Mutating a nanobody against the trehalose operon repressor

Target, the bacterial trehalose operon repressor: MTALHPIIKKTYFSNKNDQGRNFMPKAKFNDIYKDLKKKIEAHAYPYQSLLPSEHELTEVYDCSRNTVRRALRGLIERGYAQAIQGKGVRVLYQTPEQSTFRIGGIETFQESAARNHLNAETRVIHFSEVRCDEALSDKTGFPAGELLFDIRRVRYLDGKPLILDKNLFRTDLVPGLTPEIASHSIYAYIEDTLGMTIVTSKRRMTVERATEEDEALLDLGNYNCLAVITSQAFNDNGIQLEYTVSRHHPERFCFEDTATRQRTTAR

Starting nanobody binder, numbered sequentially rather than by an antibody scheme: QVQLVESGGGLVQPGGSLRLSCAASRSLSDFYSVGWYRQAPGKERESVASHLGGVSTRYADSVKGRFTISRDNAKNTVYLQMNSLKPEDTAVYYCTTYSVEENKLSWGQGTQVTVSS

Folding the sequences together gives this model.
Amino acid sequence: MTALHPIIKKTYFSNKNDQGRNFMPKAKFNDIYKDLKKKIEAHAYPYQSLLPSEHELTEVYDCSRNTVRRALRGLIERGYAQAIQGKGVRVLYQTPEQSTFRIGGIETFQESAARNHLNAETRVIHFSEVRCDEALSDKTGFPAGELLFDIRRVRYLDGKPLILDKNLFRTDLVPGLTPEIASHSIYAYIEDTLGMTIVTSKRRMTVERATEEDEALLDLGNYNCLAVITSQAFNDNGIQLEYTVSRHHPERFCFEDTATRQRTTAR
Amino acid sequence: QVQLVESGGGLVQPGGSLRLSCAASRSLSDFYSVGWYRQAPGKERESVASHLGGVSTRYADSVKGRFTISRDNAKNTVYLQMNSLKPEDTAVYYCTTYSVEENKLSWGQGTQVTVSS
Repeated sequence: MTALHPIIKKTYFSNKNDQGRNFMPKAKFNDIYKDLKKKIEAHAYPYQSLLPSEHELTEVYDCSRNTVRRALRGLIERGYAQAIQGKGVRVLYQTPEQSTFRIGGIETFQESAARNHLNAETRVIHFSEVRCDEALSDKTGFPAGELLFDIRRVRYLDGKPLILDKNLFRTDLVPGLTPEIASHSIYAYIEDTLGMTIVTSKRRMTVERATEEDEALLDLGNYNCLAVITSQAFNDNGIQLEYTVSRHHPERFCFEDTATRQRTTAR
Repeated sequence: QVQLVESGGGLVQPGGSLRLSCAASRSLSDFYSVGWYRQAPGKERESVASHLGGVSTRYADSVKGRFTISRDNAKNTVYLQMNSLKPEDTAVYYCTTYSVEENKLSWGQGTQVTVSS
């Protein structure tokens, strides 16, 4: 799409509008954001160091100061860095711990497994359709009467069954879903094949006693409890397409979040 | 939908052996997992041994090295070989299966194992 990046700075800023496609300032700040993110993740700007000044960044990227500020705000909002009054922008990013299956942001099981260098496999152990009755509607937020795919999947990491996913998807919003598709990334099917954008994920995490079903499906060893993530996903119109309960073996489970404390007068 | 019938329990002295059997009314290939639970008086049921997903075998730490789960697909039977039995192994032992098509955990009626001098 913006595949014009063999000499990104020069090509991007020399827009001559000869193709009927206009140079877009939003795409420019996003390119800067992505480049800084990559450099931070590669430790070119190490933990606790200061990023180059806004002035330096305007020279590097050949852009306005407002464009740089917008990119930096994106990094700050996502926890990569923090603005320090009178000093600049300090990097907070540290390489994630590889020994855990980290849960944060909206990333797929396959993305997390790849980041952790684990062999991942998904086995669909149940696939059916159910009508959303009143009790299910109250539990999940789906309108009563909706037809839902009802899916159970066991996720294997390095050959061990460690995650039980119980997924509900609206059949009209995720048409054509099959056990074969569900044995791979359902999010990839939704986004790449169906072209639907997943925007919001509401998640609640709890610790629950392991049930006999958990013990029959997962290699829990002597653990008598597990981490449970209950989530809803919404598309770009705010319509709920998914309700999922993910039951995780505790040993690899890790949730991380970076929150910014904001003082408000309306406390 | 599946009937599970355990047998082979009984009274045994410490250090002895027993072999439990669980006859299933259906092909064992119909199940994601087969396994054994036990429940001692006044305690919660606990998983003892299982075959998961057809390829993974797990044991509770308390029985590892002493108990062996196995199966005979031709007879639709699951076994638990229990060696070097200890008084703390005294319990009712239950056979369990999880059916993929029925999305259901099923239980046998249980067989008593008593390890006593």

Every structure and binding outcome here is computed, not measured.

After mutating serine 33 to glutamate, leucine 52 to isoleucine, tyrosine 98 to phenylalanine and leucine 105 to arginine, does the binder bind more or less avidly?

Prediction: Far less avidly, it seems. The mutant has no reliable pose. In the starting design, Ser33 and Tyr98 hydrogen-bond to the target's Ala216 backbone and Glu213, respectively, while both leucines provide packing. Phenylalanine lacks the hydroxyl for Tyr98's bond, but no single mutation can be blamed.

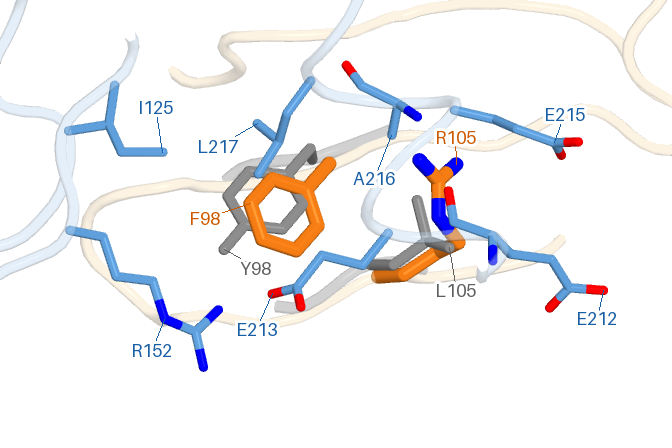
Tyrosine 98 to phenylalanine and leucine 105 to arginine, overlaid on the parent pose near target Glu212 and Glu213, with old side chains gray, new ones orange and target residues blue. These views use one predicted model apiece and draw its polar contacts as dashes; the discussion ignores those that don't recur across predictions.

Is asparagine 103 to glycine, in CDR3, likely to strengthen binding?

Prediction: Yes, likely by a wide margin. Asn103 rests against the target's His126 and hydrogen-bonds to Arg152, whereas Gly103 bonds to both through its backbone. Removing the side chain probably lets the loop approach these strand residues more closely. This mutant becomes the parent sequence.

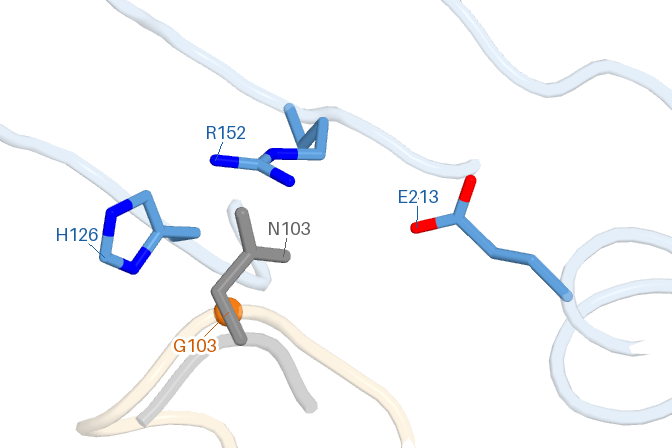
Asparagine 103 to glycine, with target His126 and Arg152.

What do tyrosine 32 to phenylalanine, serine 56 to tyrosine, arginine 58 to lysine and valine 100 to threonine do to binding?

Prediction: They strengthen it. In CDR1, Phe32 gives up hydrogen bonds to target Tyr156 and Leu217 but adds Val154 to its largely greasy surroundings. In CDR2, Ser56 only grazes the target, while Tyr56 lies across Gly159, Lys160 and Pro161 and hydrogen-bonds to Asp219. Lys58, unlike the nearly idle arginine, forms a salt bridge with target Glu215 and bonds to nearby backbone. Thr100 keeps valine's contacts. The credit cannot be divided, and all four mutations enter the parent sequence.

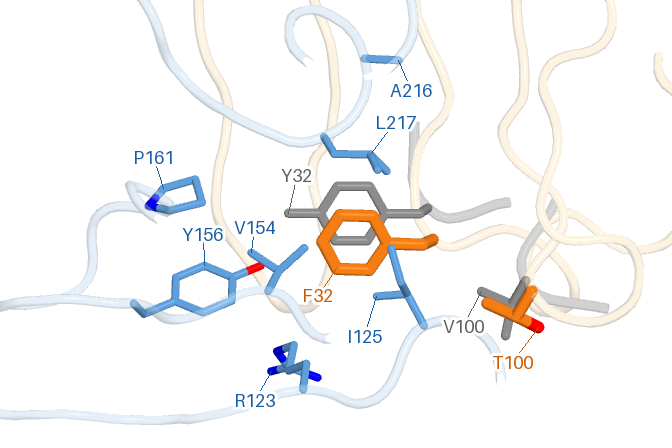
Tyrosine 32 to phenylalanine and valine 100 to threonine, with target Ile125, Val154, Tyr156 and Leu217.

After leucine 52 to phenylalanine, does the binder hold the target more or less avidly?

Prediction: Much less avidly, it seems. Leu52, in CDR2, nestles against the target's Pro161, Leu217 and Leu218, and its backbone bonds to Tyr156. With Phe52, no dependable pose emerges. Both side chains are hydrophobic, so the ring's size or shape is the likely problem.

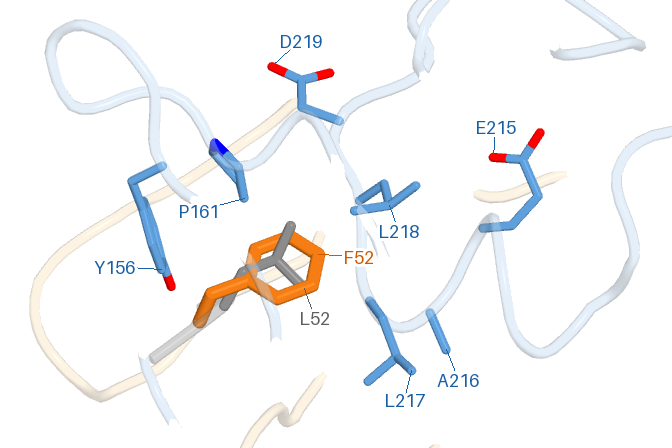
Leucine 52 to phenylalanine, overlaid on the parent pose near target Pro161, Leu217 and Leu218.

Are serine 33 to glutamate, leucine 52 to phenylalanine and tyrosine 98 to phenylalanine likely to strengthen binding?

Prediction: No, they probably weaken it greatly. The mutant finds no convincing placement. Phe52 could explain this alone, though losing Tyr98's hydrogen bonds to target Arg152 and Glu213, or putting Glu33's charge beside target Ala216, may also cost something.

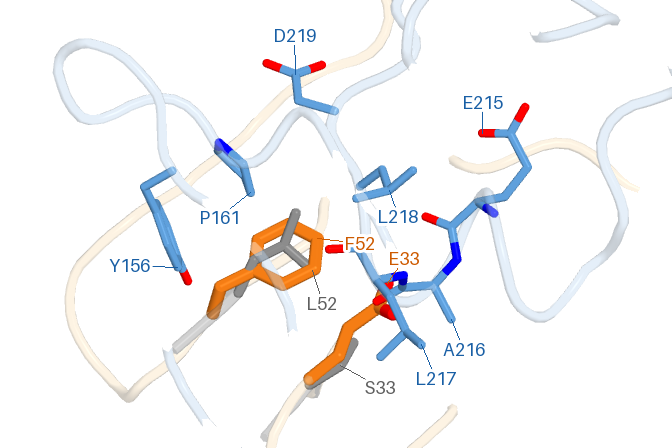
Leucine 52 to phenylalanine and serine 33 to glutamate, overlaid on the parent pose near target Ala216 and Leu217.

What does glycine 54 to aspartate do to binding?

Prediction: It weakens binding. Gly54 brushes the target's Arg123, but Asp54 forms no lasting contact despite its complementary charge. Some packing is gained elsewhere, while the binder's framework loses Tyr37's contacts with Glu215 and Ala216 and Arg45's salt bridge to Glu212. Restricting a flexible CDR2 position may shift the whole binder.

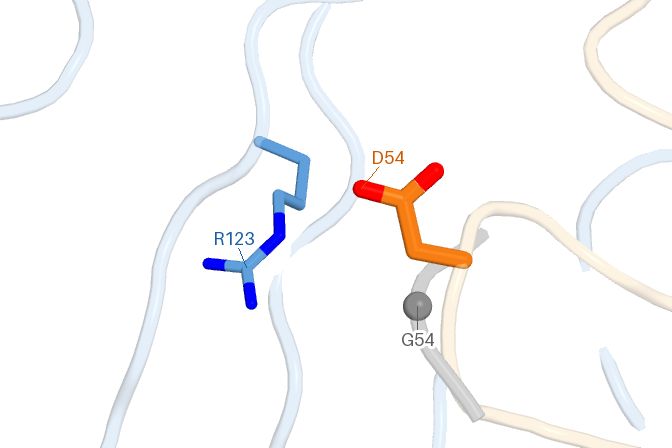
Glycine 54 to aspartate, with target Arg123.

After serine 33 to valine, threonine 100 to valine and glutamate 101 to arginine, does the binder bind more or less avidly?

Prediction: More avidly, it seems. Position 33 trades its hydrogen bond to the target's Ala216 backbone for packing against Leu217, a natural partner for valine. Val100 keeps threonine's contacts with target Ile125 and His126, while Arg101 loses glutamate's backbone bond to His126 and hardly reaches it. Better hydrophobic packing may explain the gain, though no mutation is tested alone. This is the new parent sequence.

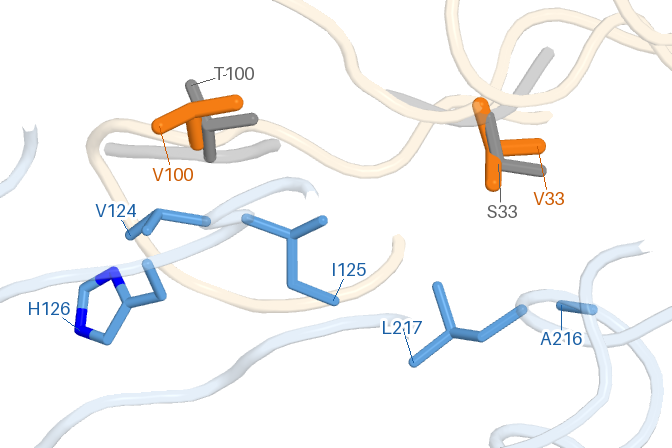
Threonine 100 to valine and serine 33 to valine, with target Ile125, His126 and Leu217.

Are leucine 52 to alanine, glycine 53 to serine, tyrosine 98 to leucine and arginine 101 to tyrosine likely to strengthen binding?

Prediction: No, they probably weaken it sharply. No trustworthy pose results. Alanine offers less to pack against the target's Leu217, and Leu98 cannot reproduce tyrosine's hydrogen bond to Arg152. Those are plausible causes, since the binder's Gly53 and Arg101 make only slight contact in the parent.

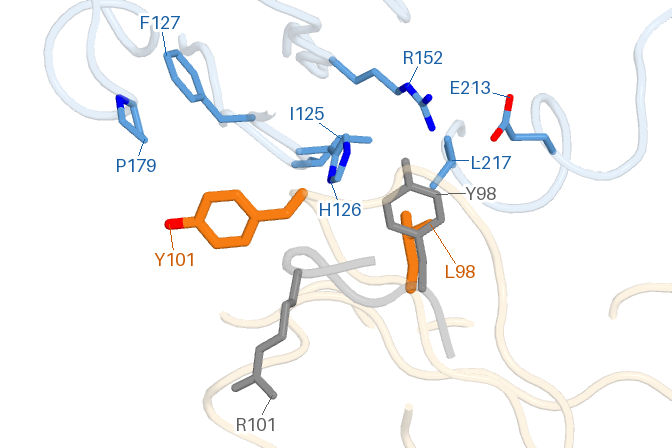
Tyrosine 98 to leucine and arginine 101 to tyrosine, overlaid on the parent pose near target Ile125, His126 and Arg152.

What do phenylalanine 32 to tyrosine, leucine 52 to isoleucine, glycine 53 to leucine and tyrosine 56 to leucine do to binding?

Prediction: They weaken it severely. The mutant's placement is uncertain. Tyr32 is accommodated in earlier designs, so suspicion falls more on reshaping CDR2: Ile52 branches next to the backbone, Leu53 adds bulk, and Leu56 lacks the hydroxyl that bonds to target Asp219.

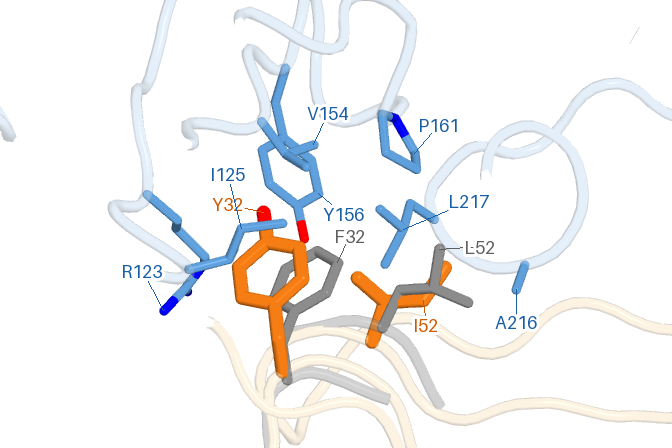
Phenylalanine 32 to tyrosine and leucine 52 to isoleucine, overlaid on the parent pose near target Tyr156 and Leu217.

After leucine 52 to phenylalanine, threonine 57 to isoleucine and valine 100 to threonine, does the binder bind more or less avidly?

Prediction: Far less avidly, it seems. Phe52 packs against the target's Pro161 and Leu217, but the backbone bond to Tyr156 disappears, as does binder Val33's contact with Leu217. Position 57 stays off the interface and position 100 keeps its contacts, which points to the ring disturbing the fit.

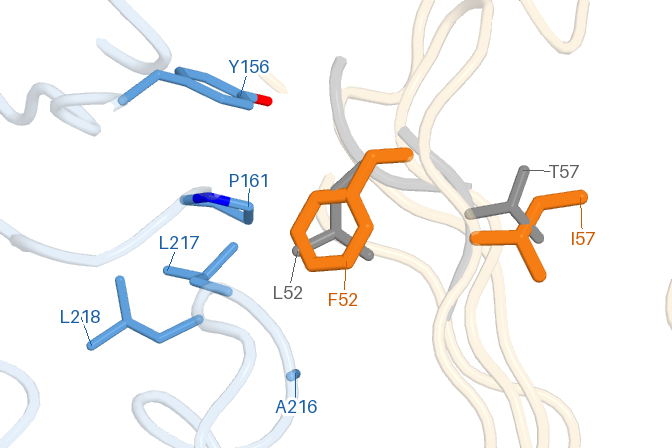
Leucine 52 to phenylalanine and threonine 57 to isoleucine, with target Tyr156, Pro161 and Leu217.

Are phenylalanine 32 to serine, leucine 52 to threonine and tyrosine 56 to leucine likely to strengthen binding?

Prediction: No, they probably weaken it a great deal. No credible complex is found. Small polar residues replace two side chains that cover the target's Leu217, and the ring lying across Gly159 to Pro161 goes too. Lost packing is a reasonable explanation.

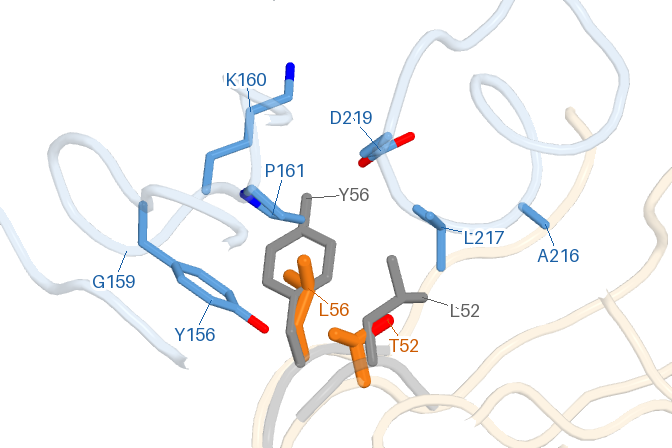
Tyrosine 56 to leucine and leucine 52 to threonine, overlaid on the parent pose near target Pro161, Leu217 and Asp219.

What does leucine 52 to phenylalanine alone do to binding in the current parent sequence?

Prediction: It weakens binding drastically. Leucine's contacts with target Tyr156 and Leu217 give way to an unsettled pose. The same result in two parents suggests that this spot accommodates the ring poorly.

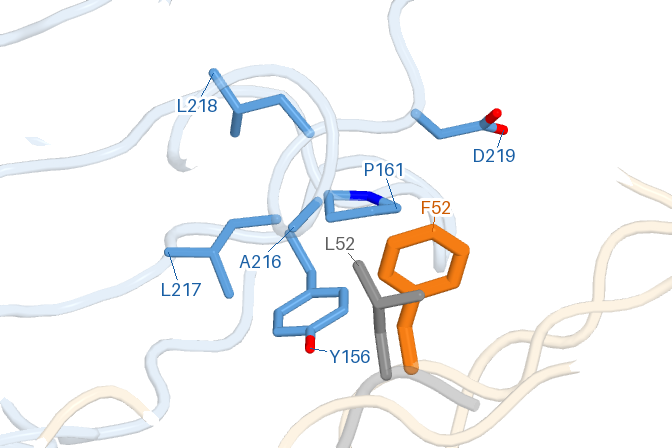
Leucine 52 to phenylalanine, with target Tyr156, Pro161 and Leu217.

After glycine 53 to glutamate, does the binder bind more or less avidly?

Prediction: Less avidly, it seems. Gly53 only skims the target's Arg123 and Tyr156, and Glu53 gains a salt bridge with Arg123. However, binder Phe32 loses Arg123, Leu52 loses its bond to Tyr156, and Tyr56 loses Gly159. These losses apparently outweigh both the bridge and new framework contacts from Tyr37.

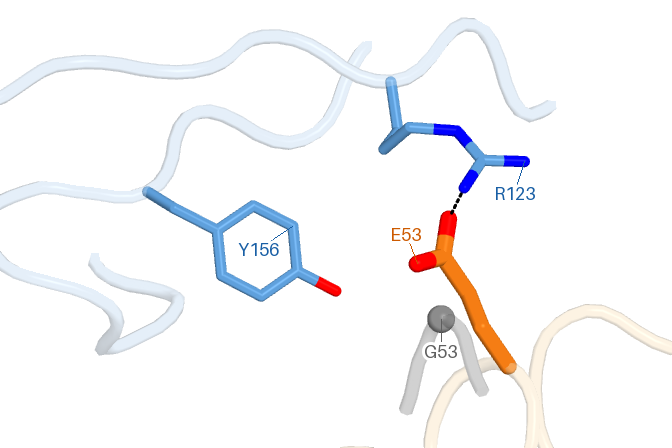
Glycine 53 to glutamate, with target Arg123 and Tyr156.

Are leucine 52 to isoleucine, glycine 53 to tryptophan, glycine 103 to tyrosine and leucine 105 to asparagine likely to strengthen binding?

Prediction: No, they probably weaken it heavily. The pose becomes unreliable. Large rings replace two glycines, including the one whose backbone bonds to target His126 and Arg152, so crowding is plausible. Polar Asn105 may also be a poor substitute for leucine against target Glu212 and Ala216.

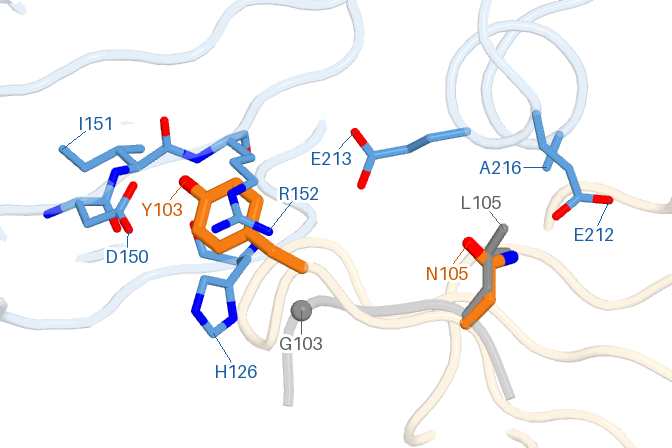
Glycine 103 to tyrosine and leucine 105 to asparagine, overlaid on the parent pose near target His126, Arg152 and Glu212.

What do glycine 53 to alanine, tyrosine 98 to glutamate and valine 100 to leucine do to binding?

Prediction: They weaken it greatly. No clear binding mode remains. Glu98 would put a negative charge where tyrosine covers the target's Ile125 and Leu217, close to acidic Glu213. Extra bulk at positions 53 and 100 could contribute as well.

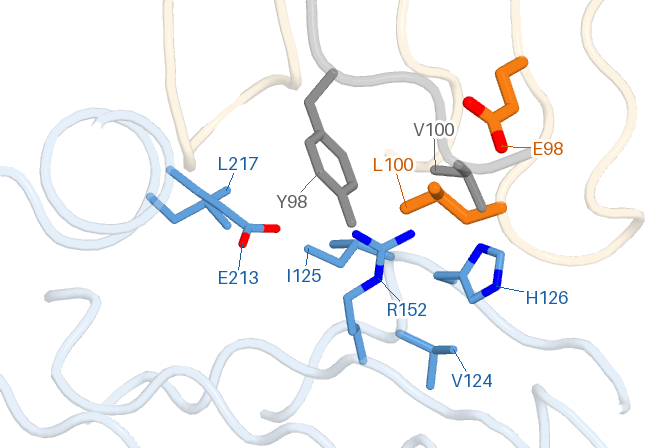
Valine 100 to leucine and tyrosine 98 to glutamate, with target Ile125, Glu213 and Leu217.

After phenylalanine 32 to leucine, glycine 53 to alanine and glutamate 102 to arginine, does the binder bind more or less avidly?

Prediction: Much less avidly, it seems. The mutant cannot be placed with confidence. Leucine may not fill the broad patch that Phe32 covers around target Ile125, Val154 and Tyr156, and Ala53 may constrain CDR2. Binder Glu102 scarcely meets the target, so contacts say little about its replacement.

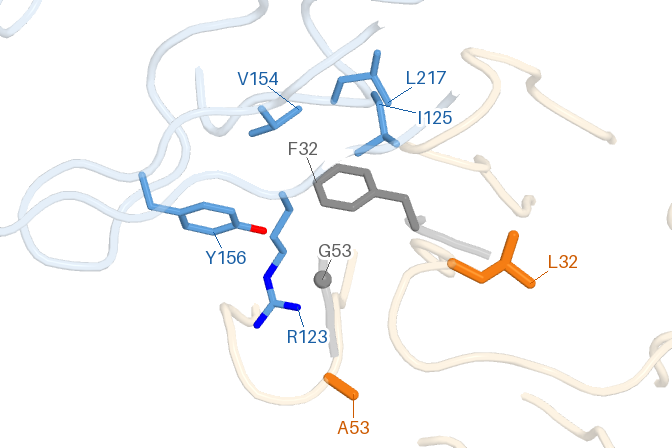
Phenylalanine 32 to leucine and glycine 53 to alanine, overlaid on the parent pose near target Ile125, Val154 and Tyr156.

The best design carries Phe32, Val33, Tyr56, Lys58, Arg101 and Gly103. It has a confidently modelled interface and is predicted to bind far better than the starting nanobody.

Its sequence: QVQLVESGGGLVQPGGSLRLSCAASRSLSDFFVVGWYRQAPGKERESVASHLGGVYTKYADSVKGRFTISRDNAKNTVYLQMNSLKPEDTAVYYCTTYSVREGKLSWGQGTQVTVSS

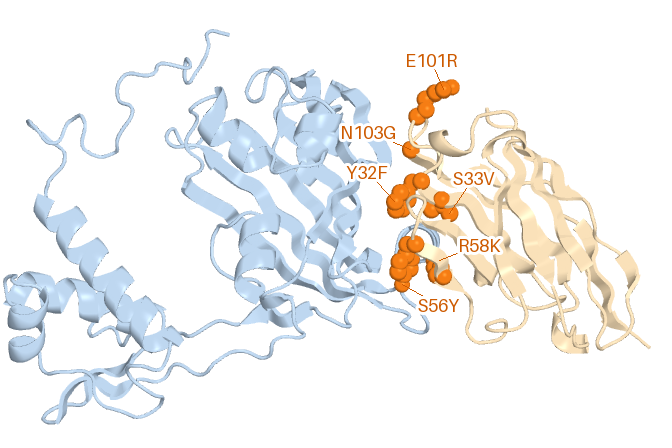
The final complex, with the target pale blue, the binder pale orange and side chains that differ from the start as orange spheres.

The predictions favor a binder that covers the target's hydrophobic patch around Ile125 and Leu217, using aromatic rings at positions 32 and 98, leucine at 52 and compact side chains such as valine at 33 and 100. Around that patch, they favor glycine at 103 for backbone bonds to the target's His126 and Arg152, tyrosine at 56 against Pro161 and Asp219, and lysine at 58 bonding to the backbone of Glu215 and Leu218. Binder Arg45, Leu105 and Trp107 meet target Glu212.

Single mutations give the firmest guidance: keep Gly103, and avoid phenylalanine at 52 and acidic replacements for Gly53 or Gly54, even with the target's Arg123 nearby. Other replacements at 52, and any at 98, fare poorly too, but are tested only in combination. On this surface, the predictions favor a close fit over an extra charge pair.